# Designing a minibinder against an ArsC family protein

The target was an ArsC family protein, or possibly one domain of it, and the starting design was an 81-residue minibinder. Every structure and binding outcome described here was computed, not measured.

Target sequence: MRFFGLKTCDTCKKALKALDGQSFDAFDVRADGVNPTDLAAAHGQLGAALMNTRSTTWRGLDEAARDRDPLELLAEHPTLIKRPLIERDGVWTVGWTADVQKTVLEG

Starting design: SEAQRLADLIVAEVKSREEMEEVMRIVELPGPLPEDYVDNLLEKYGDTEEAAGLIERLQYDVNFKRRLVRDLRREFRRKFQ

Computed backbone of the complex, before any changes:
């Protein structure tokens, strides 16, 4: 299981607390990044849900930038990646809703 | 006022003393609020353009942030006594 987040992300902190005692690799989306193959796989499963449109990064983009290829945007602006981004056995999830918690913790 | 309005929006969404304490630690940071912390508030409380705009203002308007802190302290005291 791989966990992609940020230290400043409150939802990430909640998820990490719930995952305490489990074995997984944790990564920082800004410092470590998400490689292009993983990003394409995550986007293939999650689509628009992968994009953090509430972020200051998204709010700073003009209309032309928002119409660009989502994979290029996510690679150029890691803070657009919705967090936590979790991969387990090829299954990708974002956020920490009840359905996501069930998938990740029970998986 | 705009600060009171944002305080009301935030307090309505906060369900626990722990969440209240997290909000207060963020908004009480000195100076303009760092972008990563603005993003935390946007994720939780920025579901309308009005709320999002007021939250983004914390990144550059120290006087507005000071008013928000005052209004949040008052409203959280009423809610959580």
């Amino acid at each position: 299981m791989r966990f992609f987040g940020l230290k400043t992300c409150d939802t990430c902190k909640k998820a990490l607390k719930a995952l305490d005692g489990q074995s997984f690799d944790a990564f920082d989306v800004r410092a470590d990044g998400v490689n292009p193959t993983d990003l394409a796989a995550a986007h293939g499963q999650l689509g628009a849900a992968l994009m953090n449109t509430r972020s200051t990064t998204w709010r700073g983009l003009d209309e032309a930038a928002r119409d660009r290829d989502p994979l290029e945007l996510l690679a150029e602006h890691p803070t657009l990646i919705k967090r936590p981004l979790i991969e387990r056995d090829g299954v990708w999830t974002v956020g920490w809703t009840a359905d996501v918690q069930k998938t990740v913790l029970e998986g | 006022s705009e600060a009171q309005r944002l305080a009301d929006l935030i307090v309505a969404e906060v369900k626990s003393r722990e969440e209240m304490e997290e909000v207060m630690r963020i908004v009480e940071l000195p100076g303009p609020l760092p972008e990563d912390y603005v993003d935390n508030l946007l994720e939780k409380y920025g579901d309308t353009e009005e709320a999002a705009g007021l939250i983004e203002r914390l990144q550059y308007d120290v006087n507005f942030k000071r008013r928000l802190v005052r209004d949040l302290r008052r409203e959280f005291r009423r809610k959580f006594q």

The binder docked mainly through helix 3. Its D36 formed a salt bridge with target R30 and a hydrogen bond with target T8, while its N40 bonded to the backbone of target T8 and D10. Binder E35, V38, D39 and L42 gathered around target T56. From helix 4, binder E49 and E56 both paired with target R59.

Each trial was made from, and compared with, the best design up to that point, called the working design.

## Trial 1: G53→T + F64→H

Introduced into this binder, G53→T + F64→H was a predicted improvement for binding. Binder position 53, in helix 4, only grazed target R59 as either glycine or threonine, and position 64, in helix 5, stayed clear of the interface. The contacts did not explain the gain. Both substitutions entered the working design.

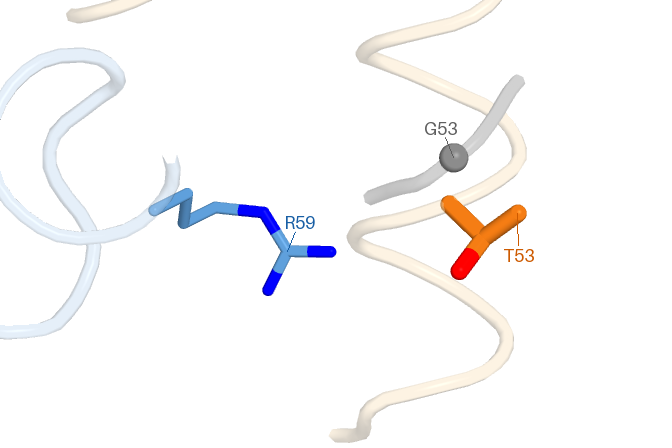
G53→T beside target R59, with the old side chain in gray, the new one in orange and target residues in blue. Only one of the repeated predictions is pictured each time, with dashes for its possible hydrogen bonds; the text counts only contacts that most of the models share.

## Trial 2: E35→T + Y45→W

In a word, the prediction for E35→T + Y45→W was worse. Binder T35 still lay against target T56 but lacked the glutamate's hydrogen bond, perhaps because it was too short. Either aromatic residue at binder position 45 merely brushed target R54. The pair was dropped.

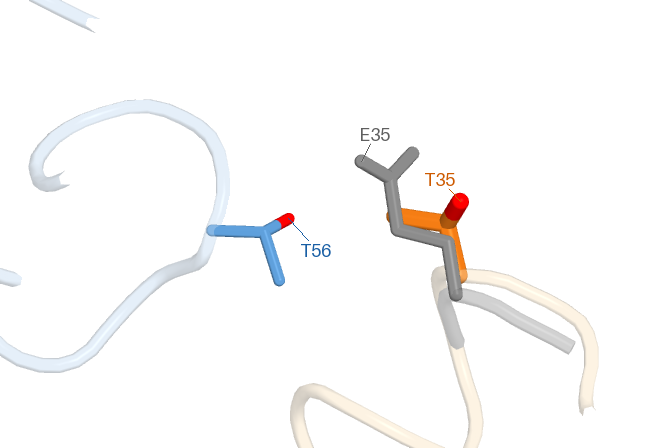
E35→T with target T56.

## Trial 3: A52→E + E56→D

On this prediction, A52→E + E56→D made binding far weaker. Binder A52 had skimmed target R59, while binder E56 had rested against that arginine in a salt bridge. The variant could not be placed reliably and was rejected. Aspartate keeps the charge with less reach, which may have mattered, as may the larger acid at position 52.

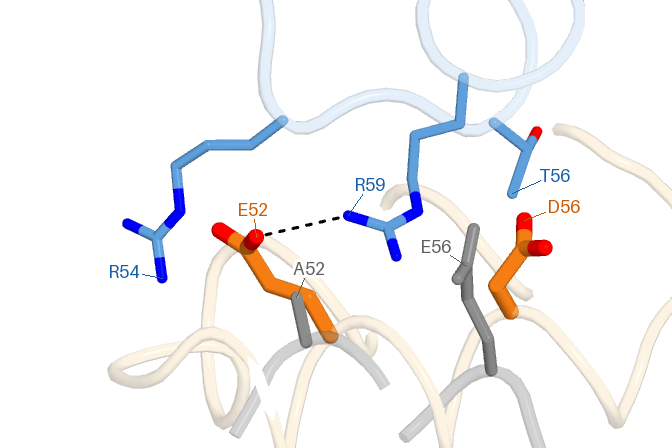
E56→D and A52→E near target R54, T56 and R59.

## Trial 4: Y37→K + A51→V + Y60→K

The set Y37→K + A51→V + Y60→K was a predicted setback for binding. None of these binder positions held a consistent target contact in the working design, but the new K37 put a positive charge near target K13, probably a repulsion. Binder D36 also lost its hydrogen bond to target T8, although binder T53 gained one to target R59. None was kept.

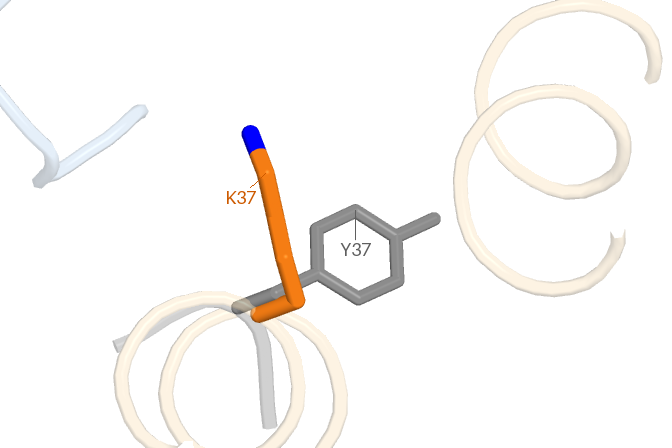
Y37→K, with no target residue near enough to be drawn.

## Trial 5: N40→H + E56→L

The computed verdict on N40→H + E56→L was much worse. The pair removed the amide of binder N40, which had bonded to the backbone of target T8 and D10, and the charge of binder E56, which had paired with target R59. No dependable docking emerged, so neither loss could be singled out. Both substitutions were discarded.

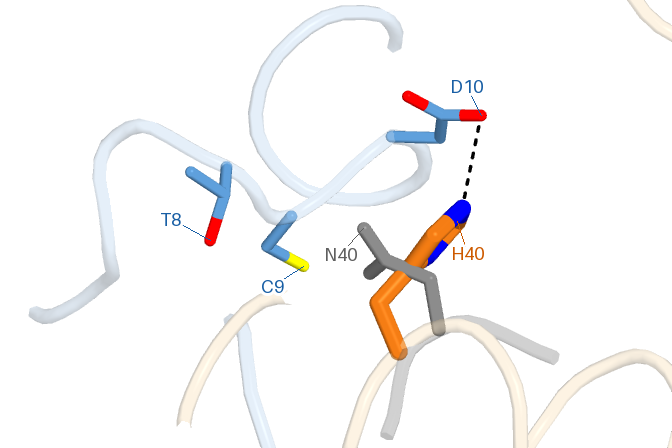
N40→H beside target T8, C9 and D10.

## Trial 6: D39→S + K44→N + G46→K

As modelled, D39→S + K44→N + G46→K weakened binding. Binder D39 had touched target S55 and bonded to both the side chain and backbone of target T56. The variant docked differently, with its S39 bonding to target T8 instead. Binder position 44 lost its salt bridge to target D10, and position 46 drifted from the fringe of target R54 to that of R30. The aspartate may have helped fix the original orientation. The working design stood.

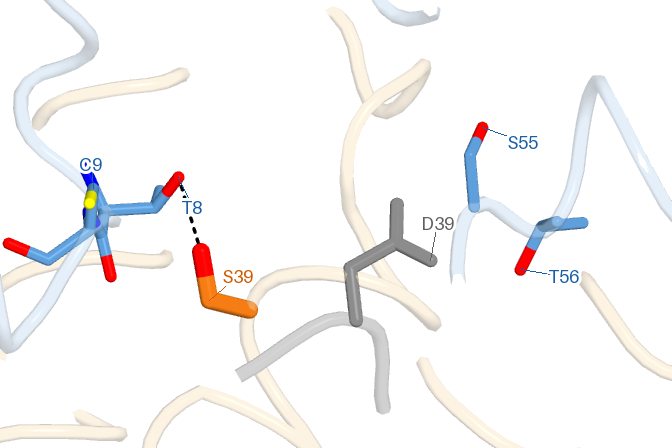
D39→S with target T8, C9, S55 and T56.

## Trial 7: S16→T + E56→L

In this binder, S16→T + E56→L was a predicted step backward. Binder loop position 16 stayed off the target. Binder L56 still leaned on target R59, but leucine cannot form a salt bridge. Contacts from binder E35 to target T56 and from binder L42 to target R54 also vanished, and the pair was set aside. Since the complex still docked with E56→L, N40→H probably contributed to the larger loss in trial 5.

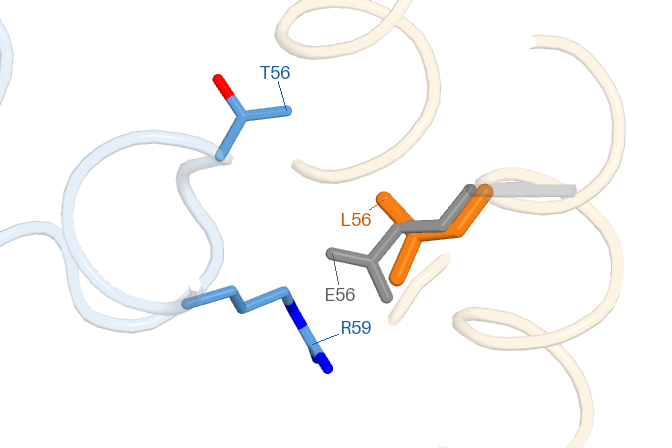
E56→L near target T56 and R59.

## Trial 8: N40→R + L42→W + G46→Y

Summed up briefly, the forecast for N40→R + L42→W + G46→Y was far worse. Binder N40 had bonded to the target backbone, L42 had nestled against target R54 and T56, and G46 had just reached target R54. All three replacements were bulkier, so crowding was a plausible cause, though the docking was too uncertain to show it. None was retained.

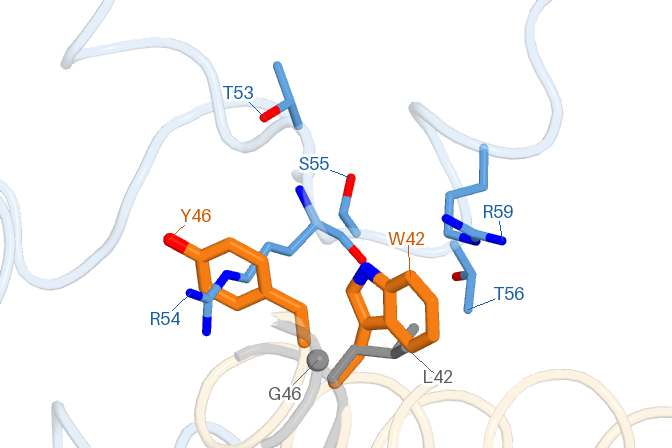
L42→W and G46→Y, overlaid on the earlier design's pose, near target R54, S55, T56 and R59.

## Trial 9: E43→R + E49→M

By this prediction, E43→R + E49→M weakened binding greatly. Binder E43 had made a backbone hydrogen bond with target R54, and binder E49 a salt bridge with target R59. The variant found no trustworthy placement and was rejected. Reversing one negative charge and removing another probably suited this arginine-rich surface poorly.

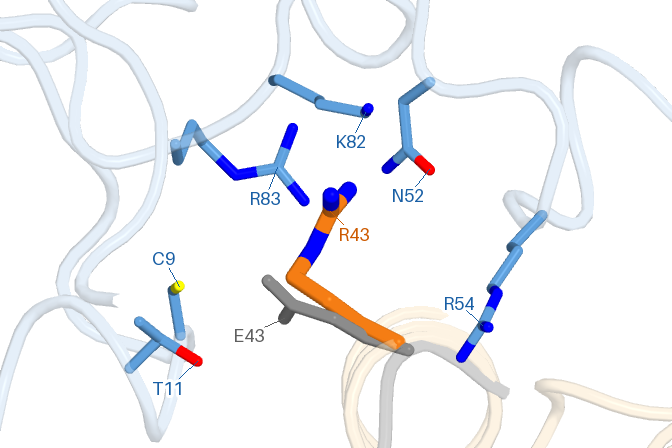
E43→R, overlaid on the earlier design's pose, near target T11, R54, K82 and R83.

## Trial 10: E19→D + Q59→M

Introduced together, E19→D + Q59→M gave a predicted improvement in binding. Binder position 19, in helix 2, gained a salt bridge with target K14. In helix 4, binder M59 settled against target T56, which the glutamine had only grazed; methionine's flexible, nonpolar chain can suit a threonine's methyl group. Either gain might have offset the lost salt bridge between binder K44 and target D10. Both substitutions were carried forward.

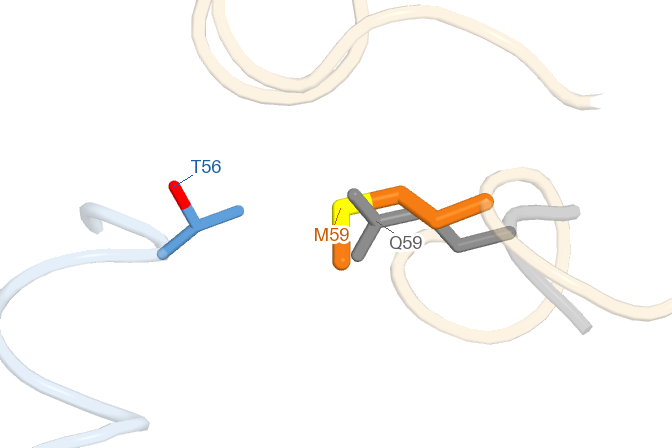
Q59→M with target T56.

## Trial 11: D39→E + L42→F + E49→L

The computed result for D39→E + L42→F + E49→L was much worse. These substitutions lengthened the binder acid bonded to target T56, enlarged the leucine lying against target R54 and T56, and removed a charged partner of target R59. With no credible docking to inspect, the damage could not be apportioned. The set was discarded.

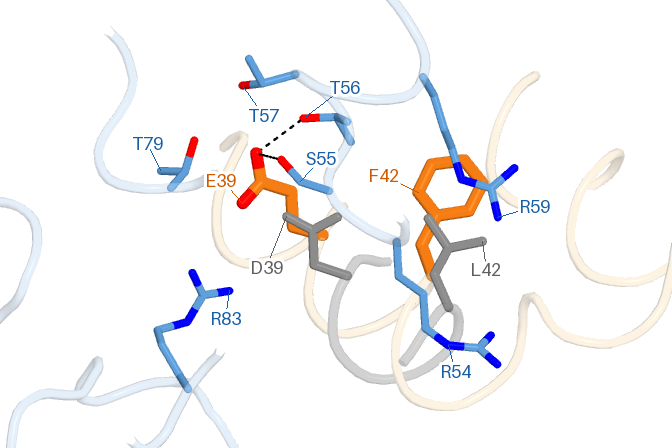
D39→E and L42→F near target R54, S55, T56 and R59.

## Trial 12: E35→Y + Y37→G + N40→T

In the model, E35→Y + Y37→G + N40→T made binding far weaker. Binder E35 had bonded to target T56, Y37 had brushed target T8, and N40 had bonded to the backbone of target T8 and D10. The variant's placement was unresolved, and it was dropped. Besides disturbing those bonds, the set may have loosened helix 3, since glycine favors helices poorly.

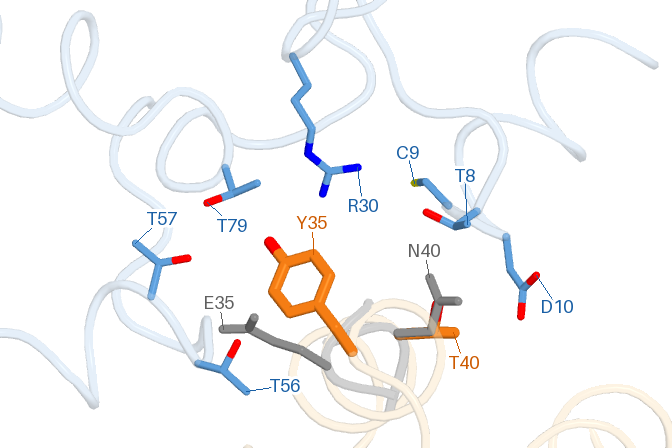
E35→Y and N40→T, overlaid on the earlier design's pose, near target T8, D10, R30 and T56.

## Trial 13: E35→P + E43→D

For this binder, E35→P + E43→D was predicted to be roughly neutral. Binder P35 lost the hydrogen bond to target T56, while binder D43 preserved the glutamate's bond to target T11 and backbone bond with target R54. Binder N40 added contacts with target C9 and D10, but binder D19 and E22 lost salt bridges with target K14. Gains and losses may have cancelled, and the pair was not adopted.

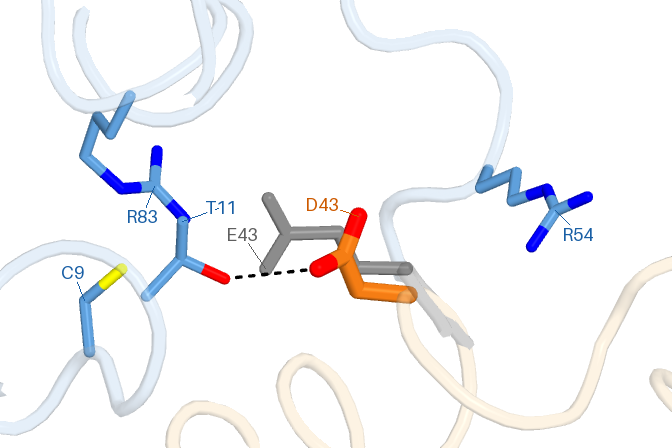
E43→D with target C9, T11, R54 and R83.

## Trial 14: E18→Y + V38→Q

In short, the prediction for E18→Y + V38→Q was far worse. Binder E18 had lain at the margin of target K14, and binder V38 had pressed against target T56. Glutamine is longer and more polar than valine and may have fitted badly there, but no reliable complex was available to confirm it. Neither was kept.

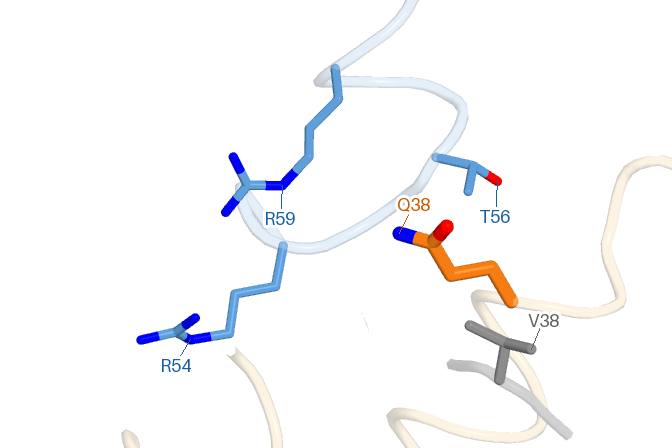
V38→Q near target R54, T56 and R59.

## Trial 15: V38→Q + T53→D

On this prediction, V38→Q + T53→D sharply weakened binding. The pair replaced the binder valine touching target T56 and put an acid at the edge of target R59. Docking was again uncertain, and the pair was rejected. Two large losses sharing V38→Q made it the likelier cause, though it was never tested alone.

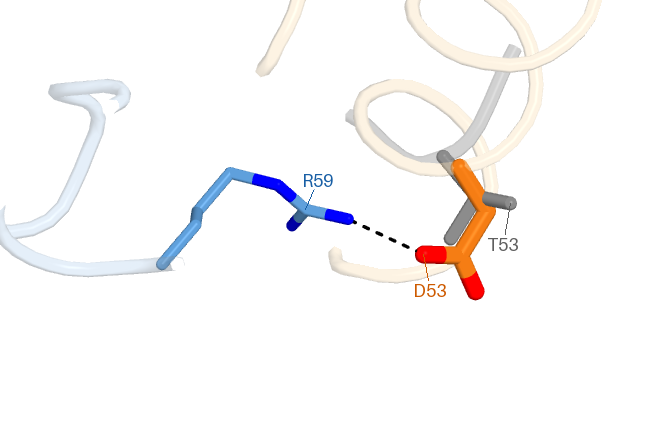
T53→D beside target R59.

## Trial 16: Y37→E + K44→T + E56→A

The set Y37→E + K44→T + E56→A was a major predicted setback. Binder position 37 lost its light touch on target T8, and T44 no longer placed a positive charge near target K14. Binder A56 scarcely reached target R59 and could form no salt bridge. Elsewhere, binder L42 left target R54 and T56, and binder E22 lost its pairing with target K14. A new salt bridge from binder E18 to target K17 apparently could not compensate, and the set was dropped.

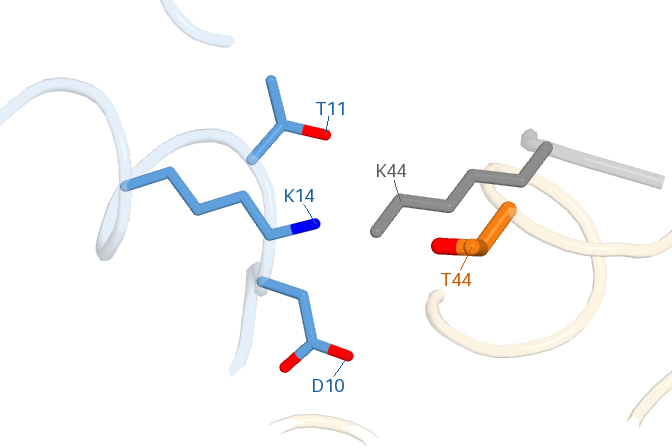
K44→T near target D10, T11 and K14.

## Trial 17: S16→T + Y37→M + E43→D

In a word, the prediction for S16→T + Y37→M + E43→D was better. Binder M37 fitted against target T8, which the tyrosine had only skimmed. Binder D43 kept the bonds with target T11 and R54, and T16 remained away from the interface. The new nonpolar contact was a plausible source of the gain, though no variant isolated it. All three substitutions were kept.

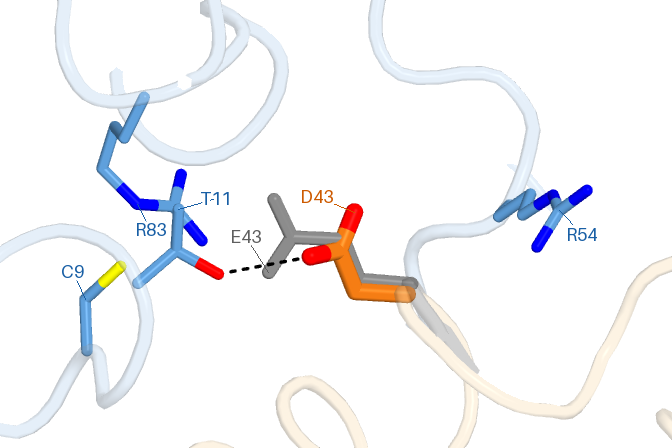
E43→D beside target C9, T11, R54 and R83.

## The final design

The best design overall came from trial 17 and carried S16→T + E19→D + Y37→M + E43→D + G53→T + Q59→M + F64→H. It was predicted to bind far better than the starting design, with a confidently modelled interface.

Final design: SEAQRLADLIVAEVKTREDMEEVMRIVELPGPLPEDMVDNLLDKYGDTEEAATLIERLMYDVNHKRRLVRDLRREFRRKFQ

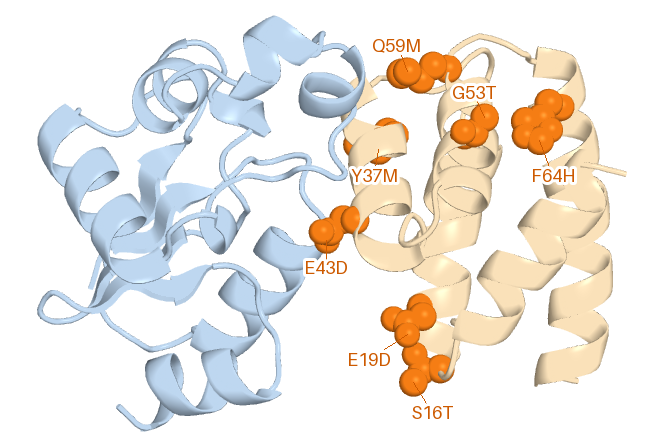
The whole final complex, with the target in pale blue, the binder in pale orange and side chains that differ from the start as orange spheres.

## What this target wants from a binder

Because substitutions always came in groups, these preferences remain inferences. The predictions favored a binder whose helix 3 spanned target T8 to T56. On the binder, that meant D36 for target T8 and R30, N40 for the backbone of target T8 and D10, and D39 for target T56. Modest nonpolar side chains, binder V38 and L42, suited the area around target T56, and methionines at binder positions 37 and 59 accompanied gains by touching target T8 and T56.

The predictions also favored acids facing the target's basic residues: binder E49 and E56 for target R59, binder D19 for target K14, and either aspartate or glutamate at binder position 43, near target T11 and R54. Binder position 35 seemed more negotiable, since a variant with proline there held level.

The predictions argued against replacing binder D39 or N40, enlarging V38 or L42, shortening E56, removing either acid paired with target R59, or placing positive charge at binder positions 37 and 43.